Designing a minibinder against a bacterial Rrf2 family transcriptional regulator

Target sequence: MAGIIKISEAASLALHAAYIMAETPDSPHAVSRMSKSLGVSNAHLAKVLQRLTTTGITRSIRGPTGGFVLSKNPQKVTLLDVYEAISGSLKPTECLLQKPVCGGKSCILGDLLCSVDNKVRQQLASTRLSDLHATRTTKGAGA

Starting binder: SGSAKIEALAKILVEYNGIDPHFDDDFDYIFFNNLFKDELSDEEIKELIRLARELQRERREQQ

A model of the two together, with the target as the first chain:
């Protein structure tokens, strides 16, 4: 299904790492601490973070207290931006184009699959990294 | 009925979208909640996450 969005393991790690970094965007996040929190190897997470750095989502900070930080304001970065940094540009959905194909034996599954695919796409495109921690922003802004 | 729908959603999310929720991570809950809060109860969303985690664990054990 070329038109169904697939969130690879690498894209999932990137989203979770971005979630962690967005909570405290002013502090560097060490690979070893994030990988322990996420339950993955240092090497695997480091590769994902390098790809985010190449695409401008993150930057590395040198030194014993260094690590990775978001290079952009979390209010300006969507989950889709993070996904596309790993997986390339999100292709248009094919669910509407697939309805004639689904007229056969898989039509019921096709309808549910299309509904879920649209929800996943909409969530990625509409959610900023700052939105994931929104309950914490009010204590700083509310005077 | 309702249980069968939750099971089908979990299979779609894991098998087709490749979603792999991680334990102790609020991100997975926020993501699933935002996907389905208008259609599923809080208990159904928790069950969906539990089933998705079970399916991913089974896939990892087969490697």

Every structure and binding outcome here is computed rather than measured.

Problem: What happens with arginine in place of the binder's Glu15 and methionine in place of Phe31?

Solution: The modelled interface deteriorates sharply. Arg15 reaches target Leu113, but Met31, in the second helix, keeps only target Gln123, losing Leu79 and Leu124. A flexible chain may fill this hydrophobic patch less well than a ring.

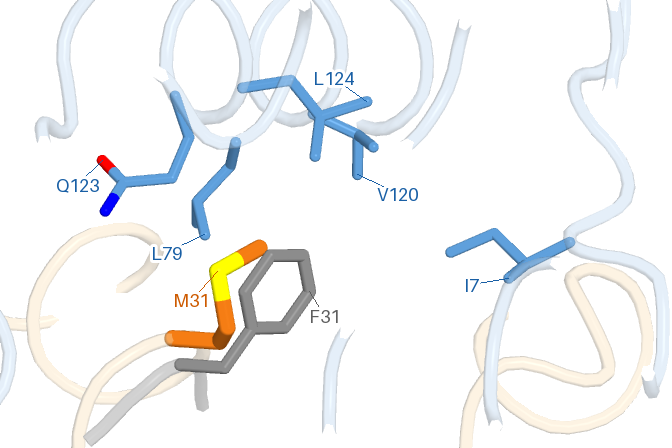
Methionine (orange) in place of Phe31 (gray), with target residues including Leu79, Gln123 and Leu124 (blue). Each close-up shows one of several predicted models, with close polar atoms joined by dashes; the text follows the consensus of the predictions, so the two can differ.

Problem: How about valine in place of Ile12 and leucine in place of Asp25?

Solution: Computed binding drops steeply. The shorter Val12, in the first helix, loses target Leu109, while Leu25, in the loop, cannot form aspartate's hydrogen bond to target His16. Either loss could matter.

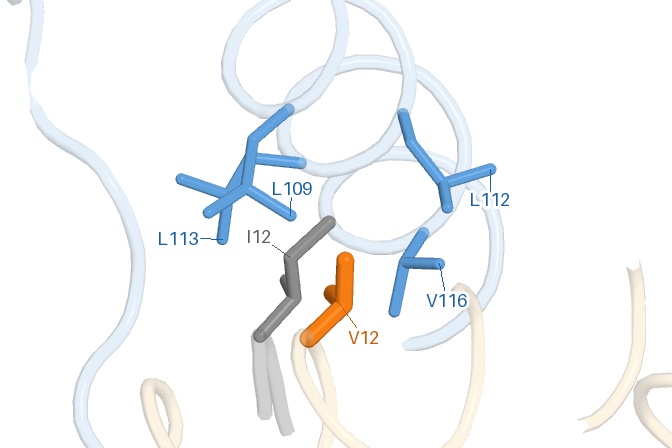
Valine in place of Ile12, with target Leu109, Leu112, Leu113 and Val116.

Problem: What follows from aspartate in place of Glu15 and alanine in place of Leu35?

Solution: This step is predicted to be advantageous, and the variant becomes the parent sequence. Position 15 still only grazes target Lys6. Ala35 gives up packing against target Lys119 and Val120 but adds a backbone hydrogen bond with Gln123. Binder Phe31 now reaches target Val120, perhaps because alanine leaves room.

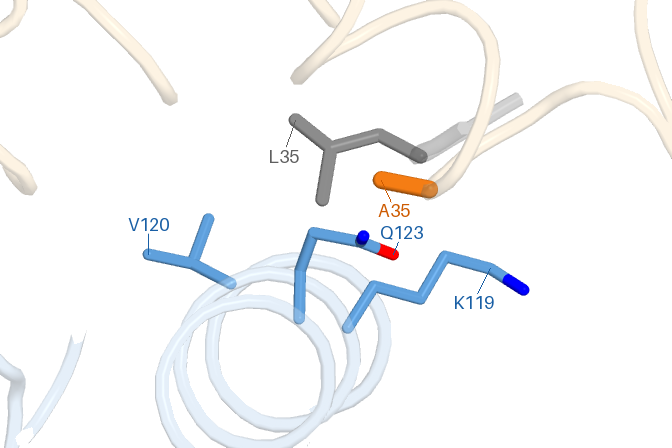
Alanine in place of Leu35, with target Lys119, Val120 and Gln123.

Problem: How does this parent respond to isoleucine in place of Asn17 and tryptophan in place of Asp28?

Solution: The predicted effect is negative. Ile17 gains hydrophobic contacts but loses the hydrogen bond to target Ile5's backbone. Trp28 merely brushes target Ser12 and His16, where aspartate hydrogen-bonded to the histidine. Added packing apparently cannot replace these polar links.

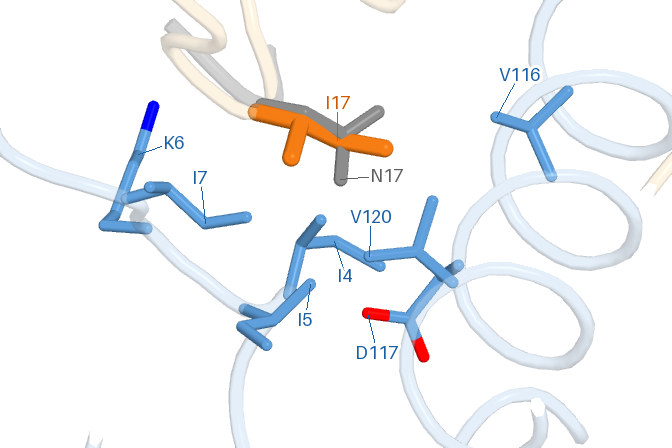
Isoleucine in place of Asn17, with target Ile5, Ile7, Val116 and Val120.

Problem: What if the loop carries valine in place of Ile19 and threonine in place of Phe23?

Solution: By the model, binding becomes far less likely. Val19 loses target Ile7. Phe23 lay against target Ser12, Leu13, His16 and Leu38, whereas threonine retains only Leu38, suggesting that the loop needs bulk.

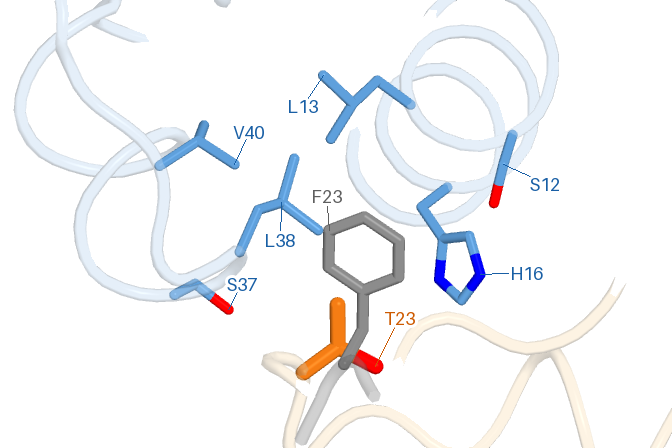
Threonine in place of Phe23, with target Ser12, Leu13, His16 and Leu38.

Problem: What comes of histidine in place of Asp28 and arginine in place of Glu39?

Solution: The pair is predicted to be severely damaging, and no reliable binding arrangement emerges. Asp28 hydrogen-bonded to target His16, and Glu39 formed a salt bridge with target Lys119, which arginine might repel.

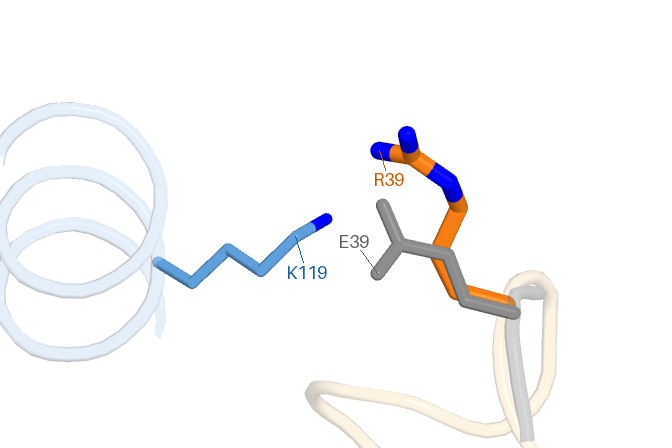
Arginine in place of Glu39, overlaid on the parent's pose, with target Lys119.

Problem: And isoleucine in place of Asp25, with leucine in place of Phe31?

Solution: Computed binding falls sharply, leaving the binder's placement uncertain. In the parent, Asp25 rests against target Tyr19, and Phe31 against target Leu79, Val120, Gln123 and Leu124. Leucine may be too small for that patch.

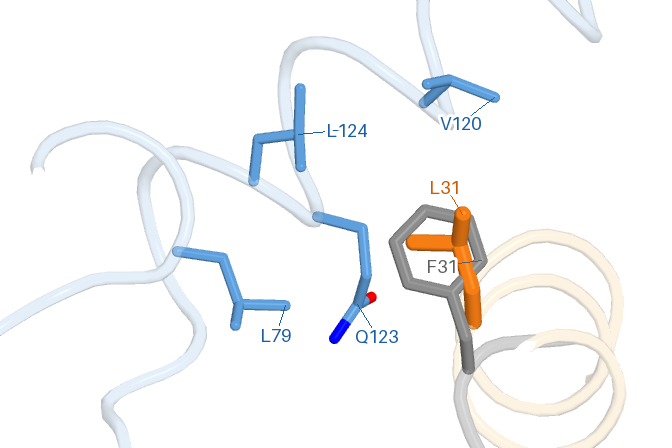
Leucine in place of Phe31, with target Leu79, Val120, Gln123 and Leu124.

Problem: How does the design fare with alanine in place of Gly18 and valine in place of Asp25?

Solution: The modelled interface deteriorates greatly. Val25 keeps target Tyr19 and adds Ile20, but binder Asn17 loses its hydrogen bonds to target Ile5 and Ile7. The neighbouring glycine may permit a loop shape that alanine disfavors.

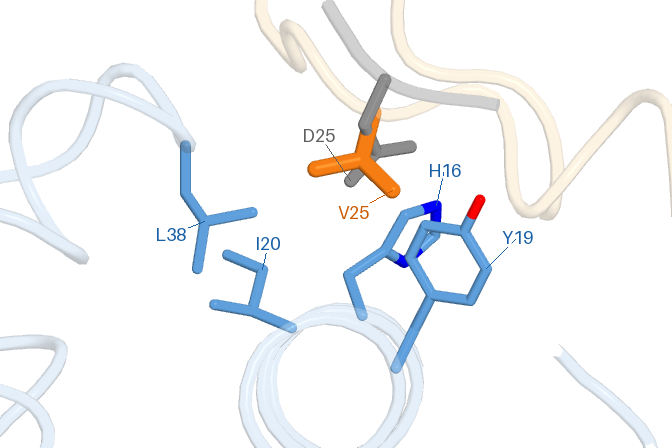
Valine in place of Asp25, with target Tyr19 and Ile20.

Problem: What about aspartate in place of Phe23 and glutamate in place of Ala35?

Solution: The predicted effect is strongly negative, with no dependable pose. Acids replace a ring lying against target Leu13 and Leu38 and a small residue beside target Gln123. Burying either charge could be costly.

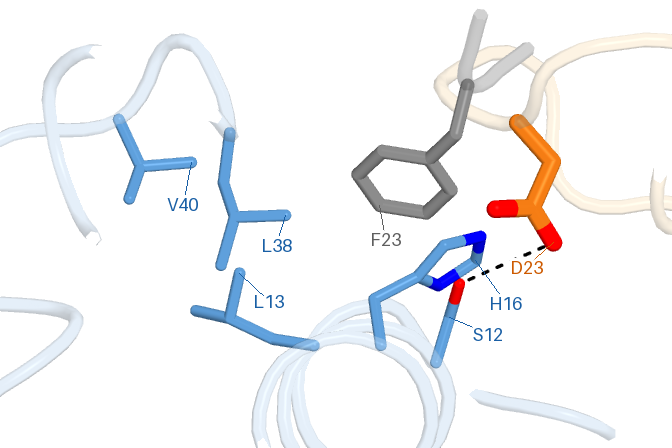
Aspartate in place of Phe23, with target Leu13, His16 and Leu38.

Problem: What if the second helix has valine in place of Phe27 and isoleucine in place of Phe31?

Solution: The model finds binding much less likely and cannot place the binder with certainty. Phe27 touched target Leu15, His16, Tyr19, Leu79 and Leu132, sharing Leu79 with binder Phe31. Smaller, beta-branched residues probably underfill this surface and suit a helix poorly.

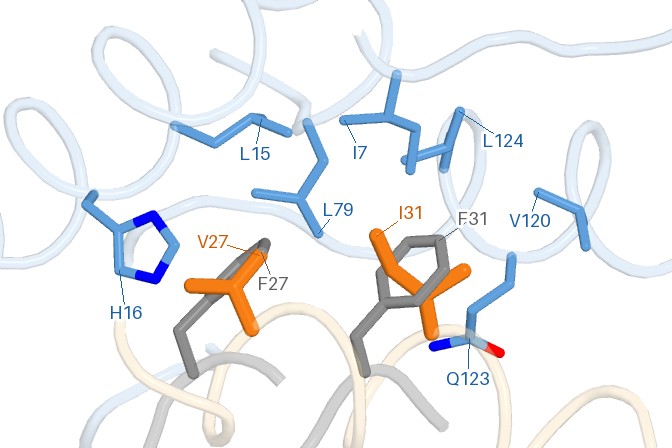
Valine and isoleucine in place of Phe27 and Phe31, with target Leu15, Leu79 and Leu124.

Problem: What results from glutamate in place of Asp25 and tryptophan in place of Phe27?

Solution: Computed binding goes far down. Glu25 loses target Tyr19, Trp27 loses target Leu15, and binder Asp28 no longer hydrogen-bonds to target His16. The larger ring may displace its neighbours.

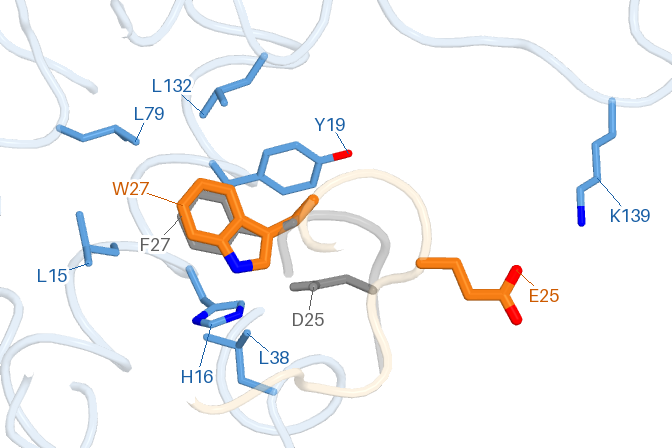
Glutamate and tryptophan in place of Asp25 and Phe27, with target Leu15, His16 and Tyr19.

Problem: How about glutamine in place of Asn17 and asparagine in place of Phe36?

Solution: These mutations are predicted to be highly damaging, and the pose is unreliable. Glutamine may be too long to preserve the hydrogen bond to target Ile5, while asparagine lacks the ring that met target Val116 and Lys119.

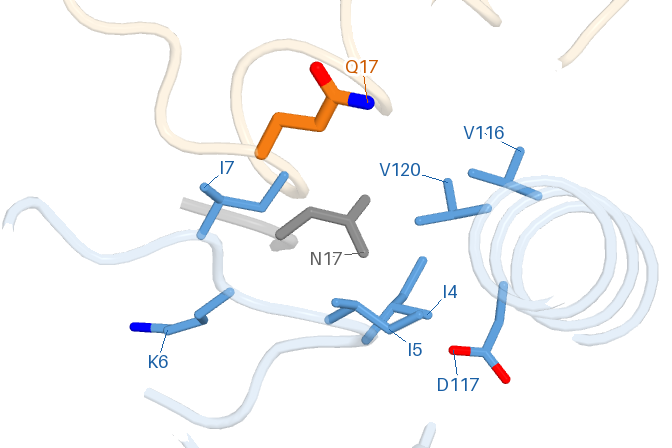
Glutamine in place of Asn17, with target Ile5, Ile7 and Asp117.

Problem: What follows from tryptophan in place of Asp15 and tyrosine in place of Asp26?

Solution: Predicted binding drops heavily, and no trustworthy complex emerges. Asp15 scarcely met the target, but Asp26, in the second helix, formed a salt bridge with target Arg136 that tyrosine cannot reproduce. Either mutation could be responsible.

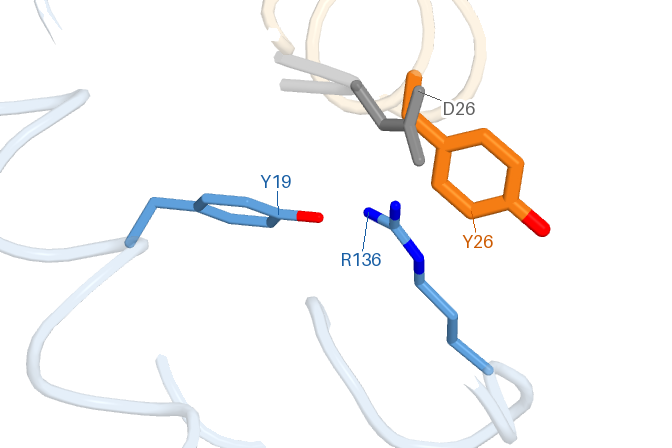
Tyrosine in place of Asp26, with target Tyr19 and Arg136.

Problem: What happens with arginine in place of Lys5 and isoleucine in place of Leu9?

Solution: The modelled interface improves, and both first-helix mutations join the parent sequence. Arg5 grazes target Leu112, where lysine had no lasting contact. Ile9 keeps target Leu112 and adds Val116, perhaps fitting this hydrophobic surface better. Binder Asn17 gains a hydrogen bond to target Asp117, while binder Ala35 loses its own to target Gln123. This step isolates neither mutation.

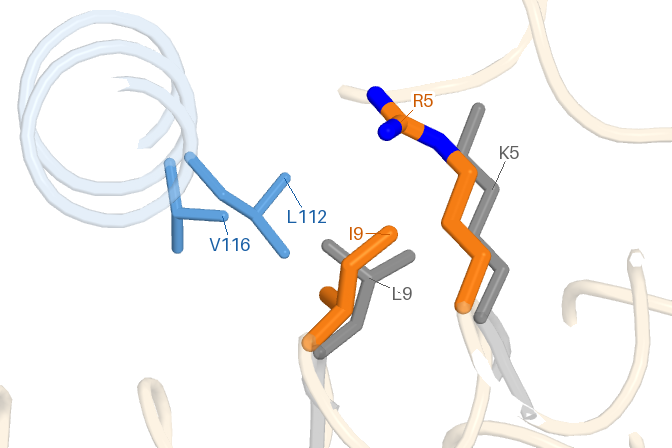
Arginine and isoleucine in place of Lys5 and Leu9, with target Leu112 and Val116.

Problem: How does this parent respond to proline in place of Phe23 and aspartate in place of Glu39?

Solution: The predicted effect is very negative. Pro23 loses the ring's contacts with target Leu13, His16 and Leu38. Asp39 preserves the salt bridge to target Lys119, although binder Asp38 loses its own. The missing ring plausibly contributes.

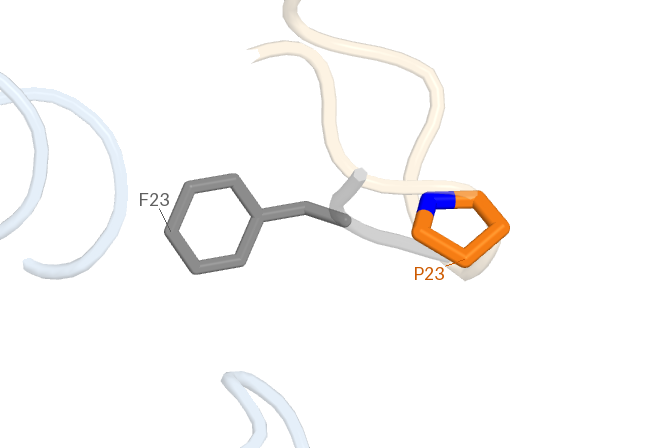
Proline in place of Phe23, with the parent binder overlaid on the new pose.

Problem: What comes of glutamine in place of Tyr16 and leucine in place of Ile30?

Solution: Computed binding goes down. Gln16 loses packing against target Met1 and Leu113, and its backbone hydrogen bonding shifts from target Lys6 to Ile7. Leu30 trades target Tyr19 for Leu132. The lost aromatic packing may outweigh the new contacts.

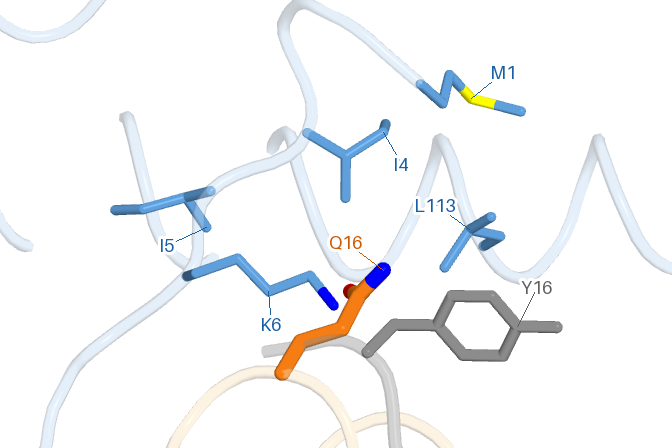
Glutamine in place of Tyr16, with target Met1, Lys6 and Leu113.

The best design overall has a confidently predicted interface and carries Arg5, Ile9, Asp15 and Ala35: SGSARIEAIAKILVDYNGIDPHFDDDFDYIFFNNAFKDELSDEEIKELIRLARELQRERREQQ

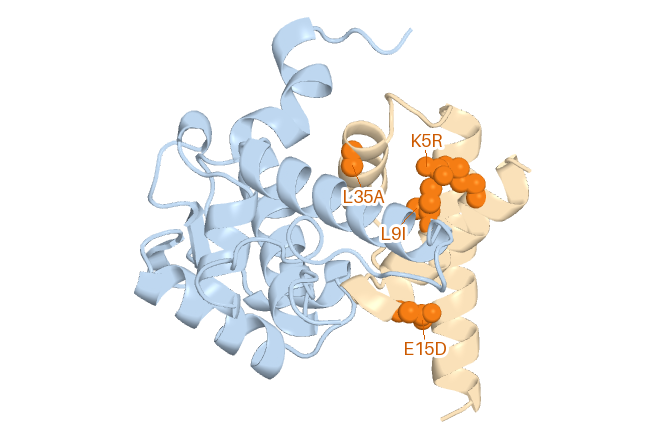
The final complex, with the target pale blue, the binder pale orange and mutated side chains as orange spheres.

What does this target want? The predictions favor hydrophobic binder residues at 9, 12 and 13 against the target helix bearing Leu112, Leu113 and Val116, with binder Tyr16 alongside and Ile19 against target Ile7. They favor phenylalanines at binder positions 23, 27, 31 and 36, covering the surface from target Leu38 and His16 to Leu79 and Val116, and a small side chain at binder position 35.

The favored polar links run from binder Asn17 to the target's N-terminal backbone and Asp117, and from binder acids at 38 and 39 to target Lys119. The predictions discourage shrinking or enlarging the binder's rings, reversing the charge at 39, and replacing Gly18 or the aspartates at 25, 26 and 28. Because the mutations come in pairs, each single-position preference remains an inference.